Interviewer: The target is Replication factor A protein 3, with this sequence: MSDHQTPRVNASYVSNFTGQNVRIAGKVLQIHGNSATIDAQGTVAIQLDAGTHIKTVGNVVEVIGKVNGDQSIKELFSSDFGPNVELSAIEAVVQATHTYRELFYDAKQ

The starting nanobody is: EVQLVESGGGLVQAGESLRLSCAASGSIEGVLMVGWYRQPPGKQREGVAAILDDGDIHYAESVKGRFAISKANAKNTVYLQMNSLRPEDTAVYYCKVITDDASYWGQGTQVTVSS

Predicted structure:
């Protein structure tokens, strides 16, 4: 378990992590029964857990969950950050993270 | 049917420690997450800590560095070590397990931190 971290993604990177846990932040677009959609530089579907904190359309949430085969995310842990969150800073972290992971991964092959 | 039973709550003074335990009363298959949530007085239930099925651990920012989650798989037990307790940590603490098929909640244990 030493250096493992749940990778931070946006919609463009979700398909790279099928079957794995990811961390994703986005603005809640819709909530429908046991599912929600969020805007994380693209629309991502969240399969909500029964005790979810994802309850307010328009708020920014962070979801930690497992990527399903259809690229929806099964929620395992979540936080609601409210409506006043600067998503551009979150996106900059995502892009930097995946740039480093690609370079690091390629160097190890 | 699986039941989760929390223990270890109580009344302590600020700065002290408590250790919570959560034992499962049956066999649980397909576990994706084990974790702790809390509900402070008059507030919504909030996530505190989680261990995922890949072993990765997540904490709420308010408890990082003070709380530690762990598990003993052979005992079907998850723990929450709570150090440097503050009055704002006062809450009912619940353990939670998410599997492929269902979510399970414990009934909760009260933690009260006096100043």

Designer: Every structure and binding effect discussed here is computed rather than measured.

Interviewer: What does L32D/H58Y do to the nanobody?

Designer: Binder L32 rests against target K66, K74 and L76, while H58 contacts target T6, R23, I64 and F77. Predicted affinity is about unchanged, so the starting design stays. D32 gains a salt bridge to target K74, and Y58 swaps a hydrogen bond to target R23 for packing. Gains and losses may cancel.

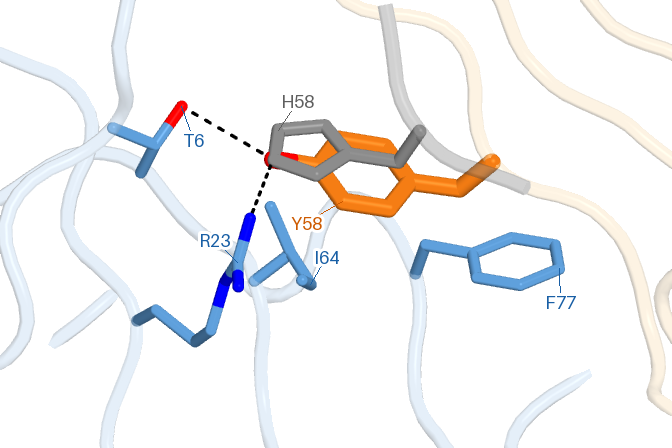
H58Y with target T6, R23, I64 and F77, showing the old side chain in gray, the new in orange and target residues in blue. The close-ups each come from a single predicted structure, whose polar contacts are dashed; the text follows the consensus of the predictions, so the two can differ.

Interviewer: And L32M/D53E/H58Q/D100Q?

Designer: Besides those L32 and H58 contacts, D53 bonds to target N21 and K66, and D100 grazes target K74. The variant comes out far behind in the prediction, with no reliable placement to explain why.

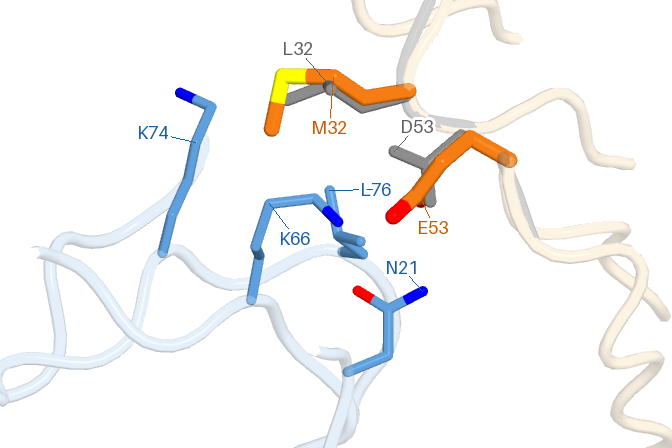
D53E/L32M laid onto the earlier pose, with target N21, K66, K74 and L76.

Interviewer: What about L52F/D54S/G55L/S103G?

Designer: L52 lies against target N21, I64 and L76. D54 and S103 hydrogen-bond to target N21 and D49 respectively, and G55 has no stable partner. Predicted affinity is much lower. The binding arrangement is uncertain, leaving the cause open.

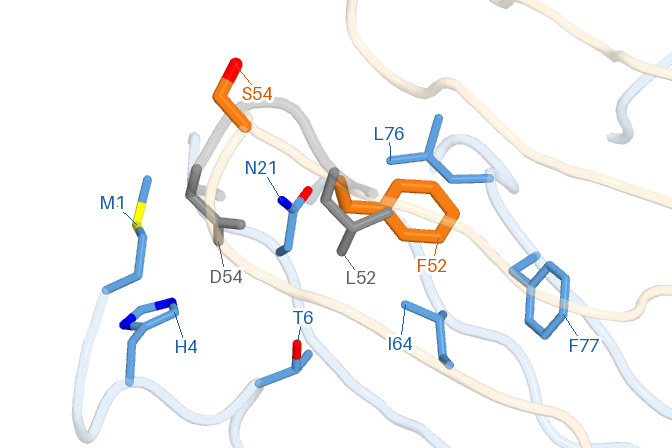
L52F/D54S laid onto the earlier pose, near target N21, I64 and L76.

Interviewer: How does L52N/D53A/G55M/I98R fare?

Designer: This changes three of those CDR2 positions, plus I98, which touches target L76. It is computed to be strongly unfavorable. N52 bonds to target T6, A53 loses its partners, and R98 pairs with target D49 but approaches positive K74. Removing hydrophobic cover from target L76 may contribute.

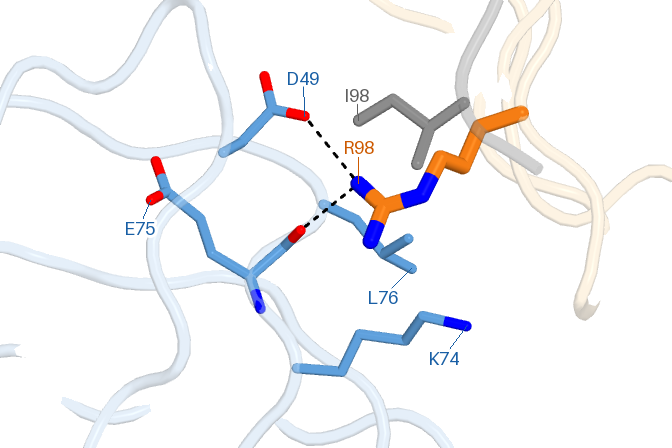
I98R with target D49, K74, E75 and L76.

Interviewer: What happens with L32D/K96R?

Designer: L32 lies along target K66, K74 and L76, and K96 forms a salt bridge with target D49. The pair comes out ahead in the prediction and becomes the current lead. R96 keeps that bridge, and D32 adds one to target K74. An acid plausibly suits this lysine patch, though neither mutation is tested alone.

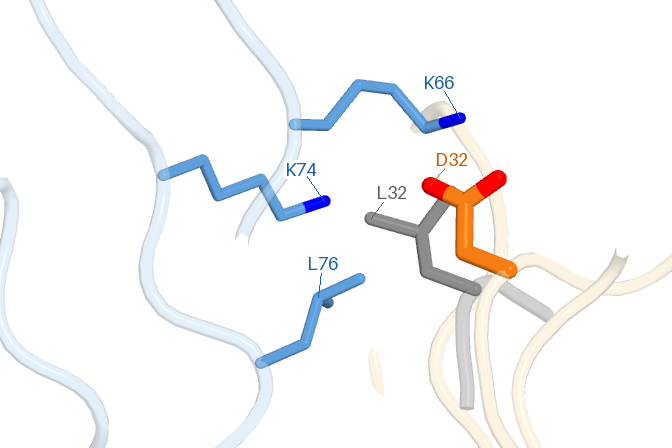
L32D with target K66, K74 and L76.

Interviewer: From there, D32Y/D54K?

Designer: D32 pairs with target K74, and D54 now hydrogen-bonds to target T6. The prediction is roughly level, so the lead stays. Y32 contacts target N21 and L76, perhaps compensating for the lost bridge, while K54 only brushes target D3.

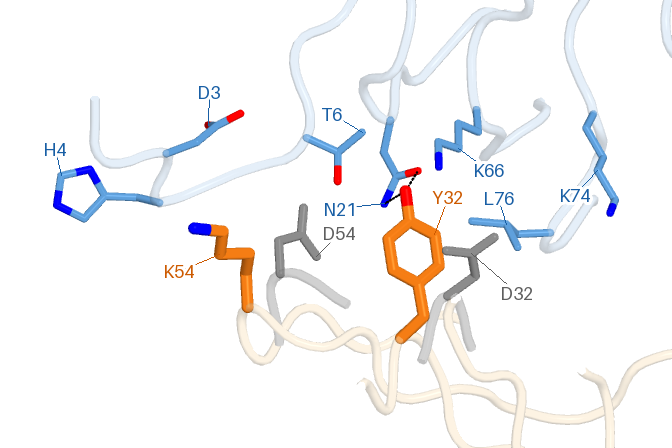
D32Y/D54K near target D3, N21, K74 and L76.

Interviewer: And D32N/L52D?

Designer: D32 has its bridge to target K74, and L52 covers target L76. Predicted affinity is lower. N32 rests on target K66 and L76, and D52 bonds to target T6. Losing either the charge pair or the leucine's packing could be responsible.

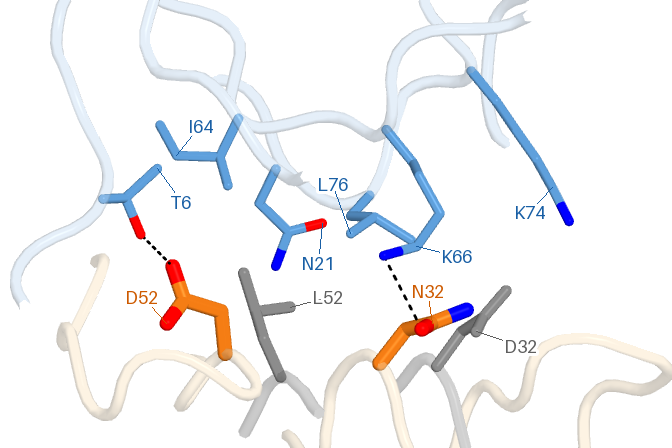
D32N/L52D near target T6, K66, K74 and L76.

Interviewer: What of L52W/H58I?

Designer: L52 meets target L76, and H58 meets target I64 and F77. This is computed to be highly unfavorable. No dependable complex emerges, so a poor fit of these hydrophobic shapes is only a guess.

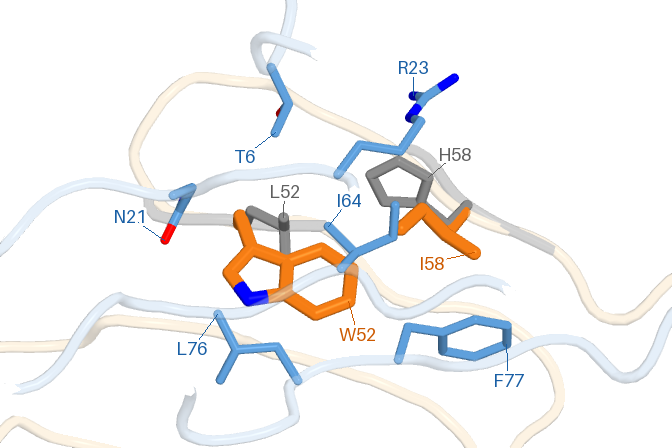
L52W/H58I laid onto the earlier pose, near target I64, L76 and F77.

Interviewer: How about D32N/L52K/D54E/D56S?

Designer: D32 and L52 contact target K74 and L76 respectively. D54 and D56 bond to target T6, and D56 also to R23. Predicted affinity is far lower. The nanobody sits differently, with K52 pairing with target E62, and E54 with target R8 and R23. These bridges apparently cannot replace the earlier fit.

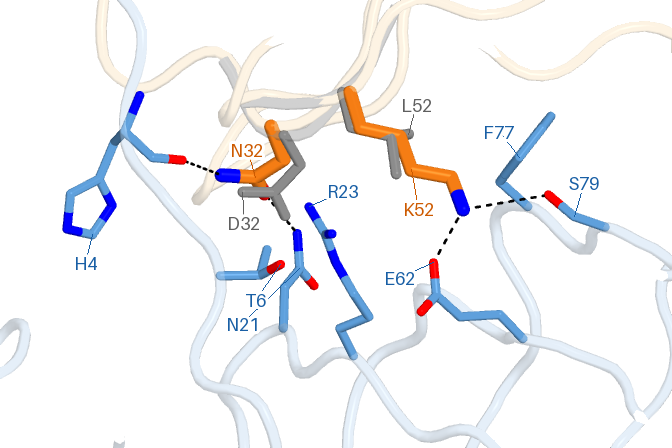
L52K/D32N with the old binder laid onto the new pose, near target N21, R23 and E62.

Interviewer: And L52S/R96Y?

Designer: L52 covers target L76, and R96 pairs with target D49. The variant comes out behind in the prediction. Both replacements hardly reach those partners, so either lost contact may matter.

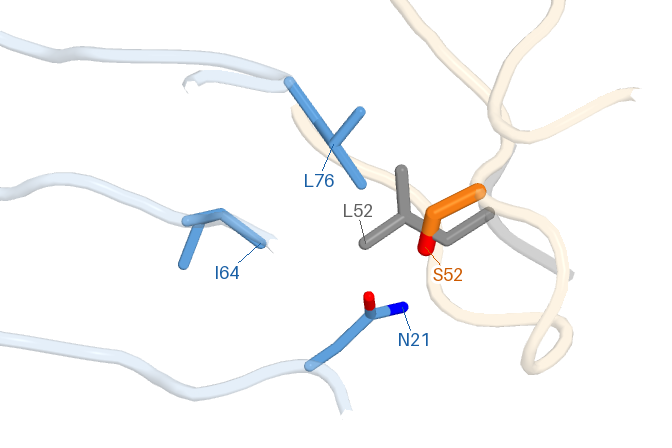
L52S with target N21, I64 and L76.

Interviewer: What does D54N/H58Y do?

Designer: D54 bonds to target T6, and H58 leans on target I64 and F77. Predicted affinity is higher, making this the current lead. N54 keeps its bond, while Y58 retains the packing, extends it to target H4 and R23, and hydrogen-bonds to T6. The larger ring may fill this surface better, though removing the charge at 54 could also help.

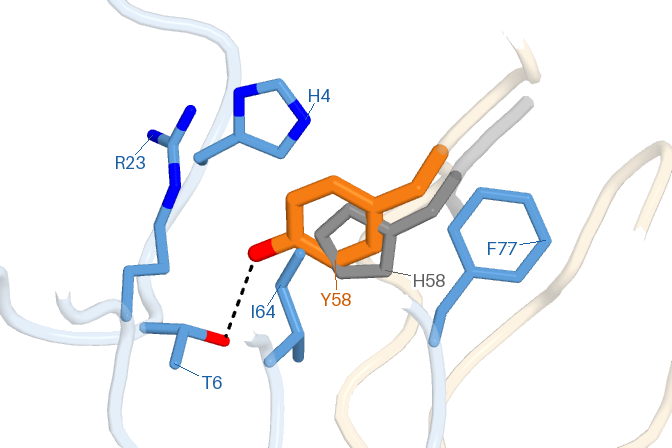
H58Y with target H4, T6, R23, I64 and F77.

Interviewer: Then M33Y/Y59H/R96L/D100E?

Designer: M33 touches target L76, and R96 pairs with target D49. Y59 skims target F77 and S79, as D100 does target K66 and K74. The set is computed to be very unfavorable, and its geometry is too uncertain to assign a cause.

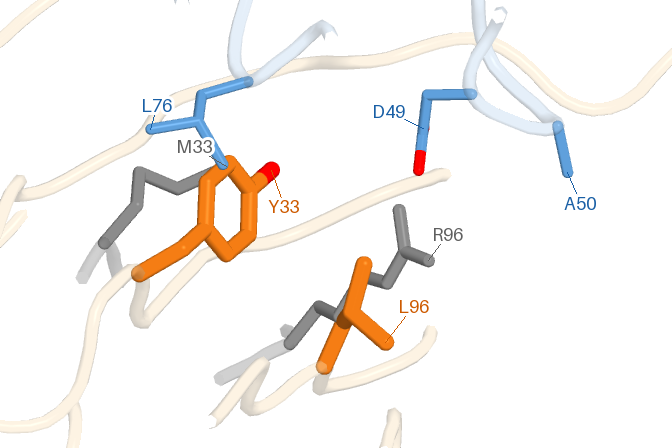
M33Y/R96L with target D49, A50 and L76.

Interviewer: What about D56R/Y59W?

Designer: D56 engages the target's H4–T6 loop, partly through backbone hydrogen bonds, and Y59 skims target F77 and S79. This comes out far behind in the prediction. W59 stays marginal, while R56 loses the loop contacts and approaches target R23. Lost bonds and charge repulsion are likely costs.

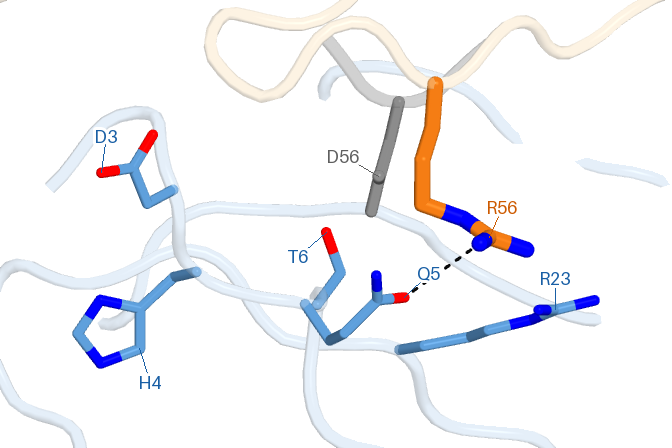
D56R near target H4, Q5, T6 and R23.

Interviewer: And D32L/Y58H?

Designer: D32 now pairs with target K66, and Y58 spans target H4, T6, R23, I64 and F77. Predicted affinity is lower. L32 packs without a salt bridge, and H58 keeps only target I64 and F77. Either loss could count, but the opposite swap is neutral in the first round, so the surrounding sequence seems to matter.

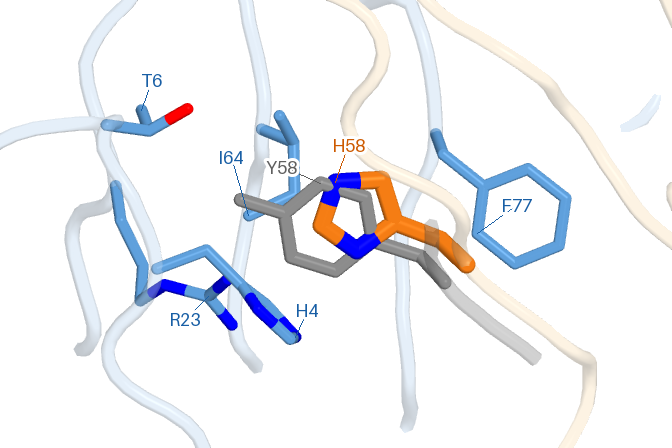
Y58H with target H4, T6, R23, I64 and F77.

Interviewer: How does L52N/Y59F fare?

Designer: Here L52 rests against target N21 and I64, while Y59 grazes target F77 and S79. The pair is computed to be strongly unfavorable. F59's backbone bonds to target S79, but N52 merely brushes target T6, and binder N54 loses its bond there. The leucine may help seat CDR2.

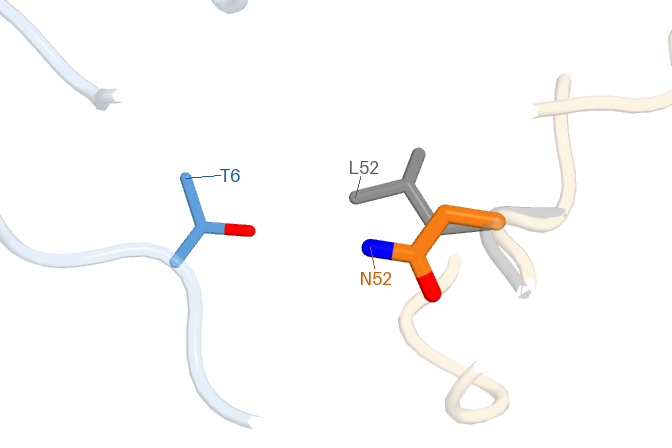
L52N with the old binder laid onto the new pose, beside target T6.

Interviewer: What happens with G30N/D53E/D56E/R96E?

Designer: G30 and D53 lack stable partners, D56 holds the target's H4–T6 loop, and R96 pairs with target D49. The combination comes out ahead in the prediction and becomes the current lead. N30 stays free, E53 grazes target N21, and E56 keeps the bonds to target T6. E96 sits near target D49, where like charges should repel. Binder Y37 and Q44 gain packing on target A50 and K55, but the contacts don't clearly explain the result.

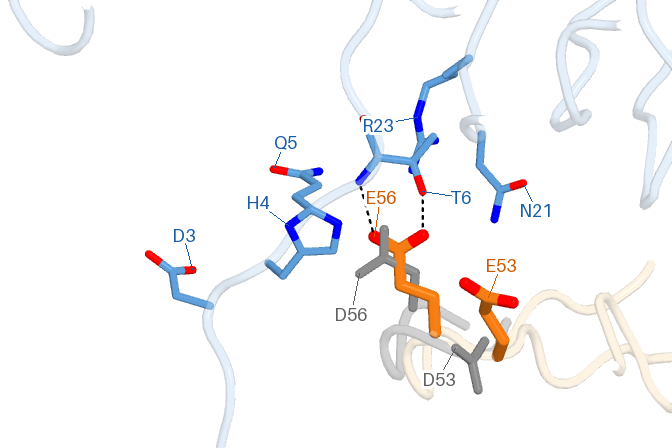
D56E/D53E near target Q5, T6, N21 and R23.

Interviewer: And D32E/L52F/E53L/T99V?

Designer: D32 bridges target K66 and K74, L52 covers target L76, E53 grazes target N21, and T99's backbone bonds to target K74. Predicted affinity is much lower. F52 reaches target I64, L76 and F77, but E32 keeps only target K66, and L53 and V99 make no lasting contact. The lost bonds to target K74 may outweigh the extra packing.

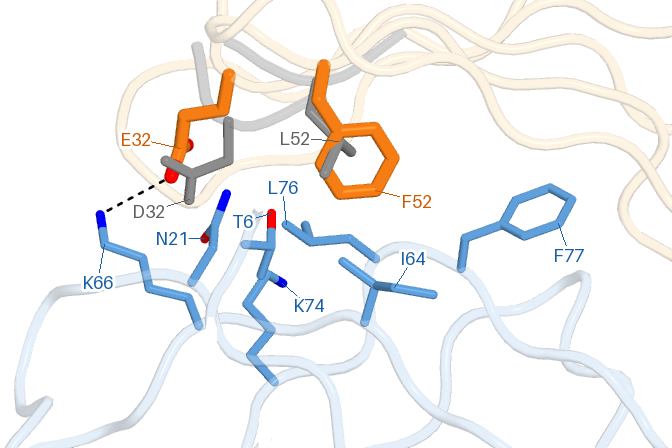
L52F/D32E near target I64, K66, K74, L76 and F77.

Interviewer: What about E56P/Y58R/Y59H/T99S?

Designer: E56 bonds to target T6, Y58 to target R23 and T99 to target K74, while Y59 skims target F77. This is computed to be unfavorable. P56 and S99 lose contact, H59 stays marginal, and R58 packs on target I64 and F77 beside positive R23. Missing hydrogen bonds and repulsion probably contribute.

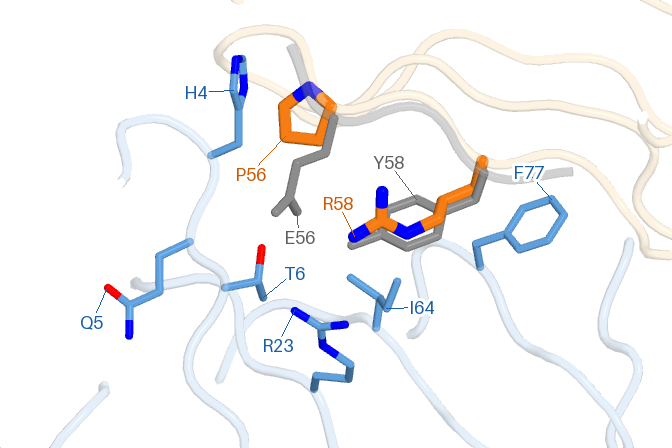
Y58R/E56P near target T6, R23, I64 and F77.

Interviewer: And L52I/Y58R/Y59W/I98V?

Designer: L52 and I98 share target L76, Y58 covers target R23, I64 and F77, and Y59 brushes that same F77. The variant comes out far behind in the prediction. I52 still packs, W59 remains peripheral, and R58 pairs with target E62 but sits near R23. The shorter V98 scarcely reaches target K74 and L76, so looser packing may add to repulsion.

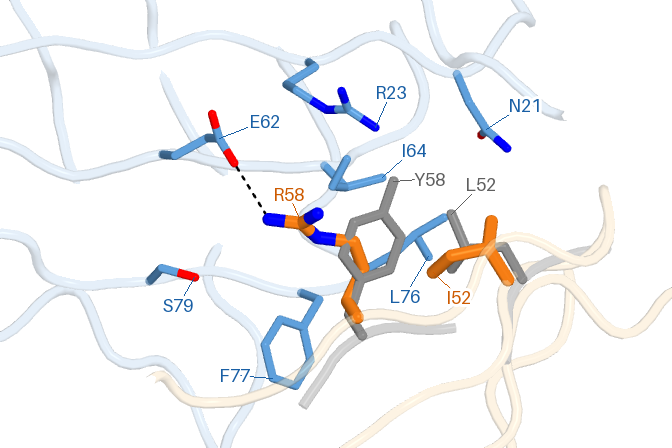
Y58R/L52I near target R23, E62, I64 and L76.

Interviewer: Which design is best overall?

Designer: The current lead, carrying G30N/L32D/D53E/D54N/D56E/H58Y/K96E relative to the start. Its predicted affinity is far higher than the starting design's, and its interface is modelled with confidence. Its sequence is: EVQLVESGGGLVQAGESLRLSCAASGSIENVDMVGWYRQPPGKQREGVAAILENGEIYYAESVKGRFAISKANAKNTVYLQMNSLRPEDTAVYYCEVITDDASYWGQGTQVTVSS

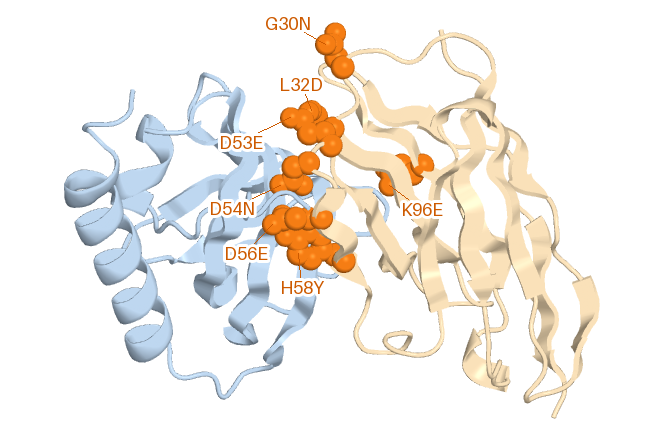
The whole final complex, with the target pale blue, the binder pale orange and side chains that differ from the start as orange spheres.

Interviewer: What does this target want from a binder?

Designer: The predictions favor hydrophobic cover over the target's strand residues I64, L76 and F77, supplied by binder M33, A50, L52, Y58 and I98. Every variant replacing L52 falls behind, although each carries other mutations too.

Around that patch, they favor aspartate at binder 32 facing target K66 and K74, an acid at binder 56 hydrogen-bonding to target T6, and tyrosine at binder 58 reaching target R23. Binder framework residues Y37, Q44, R45 and G47 meet the target's A50–K55 loop, while a salt bridge from binder 96 to target D49 appears dispensable.

With the caution that mutations always come in groups here, the predictions argue against replacing binder L52, loosening the packing at binder 98, or placing arginine at binder 56 or 58 beside target R23.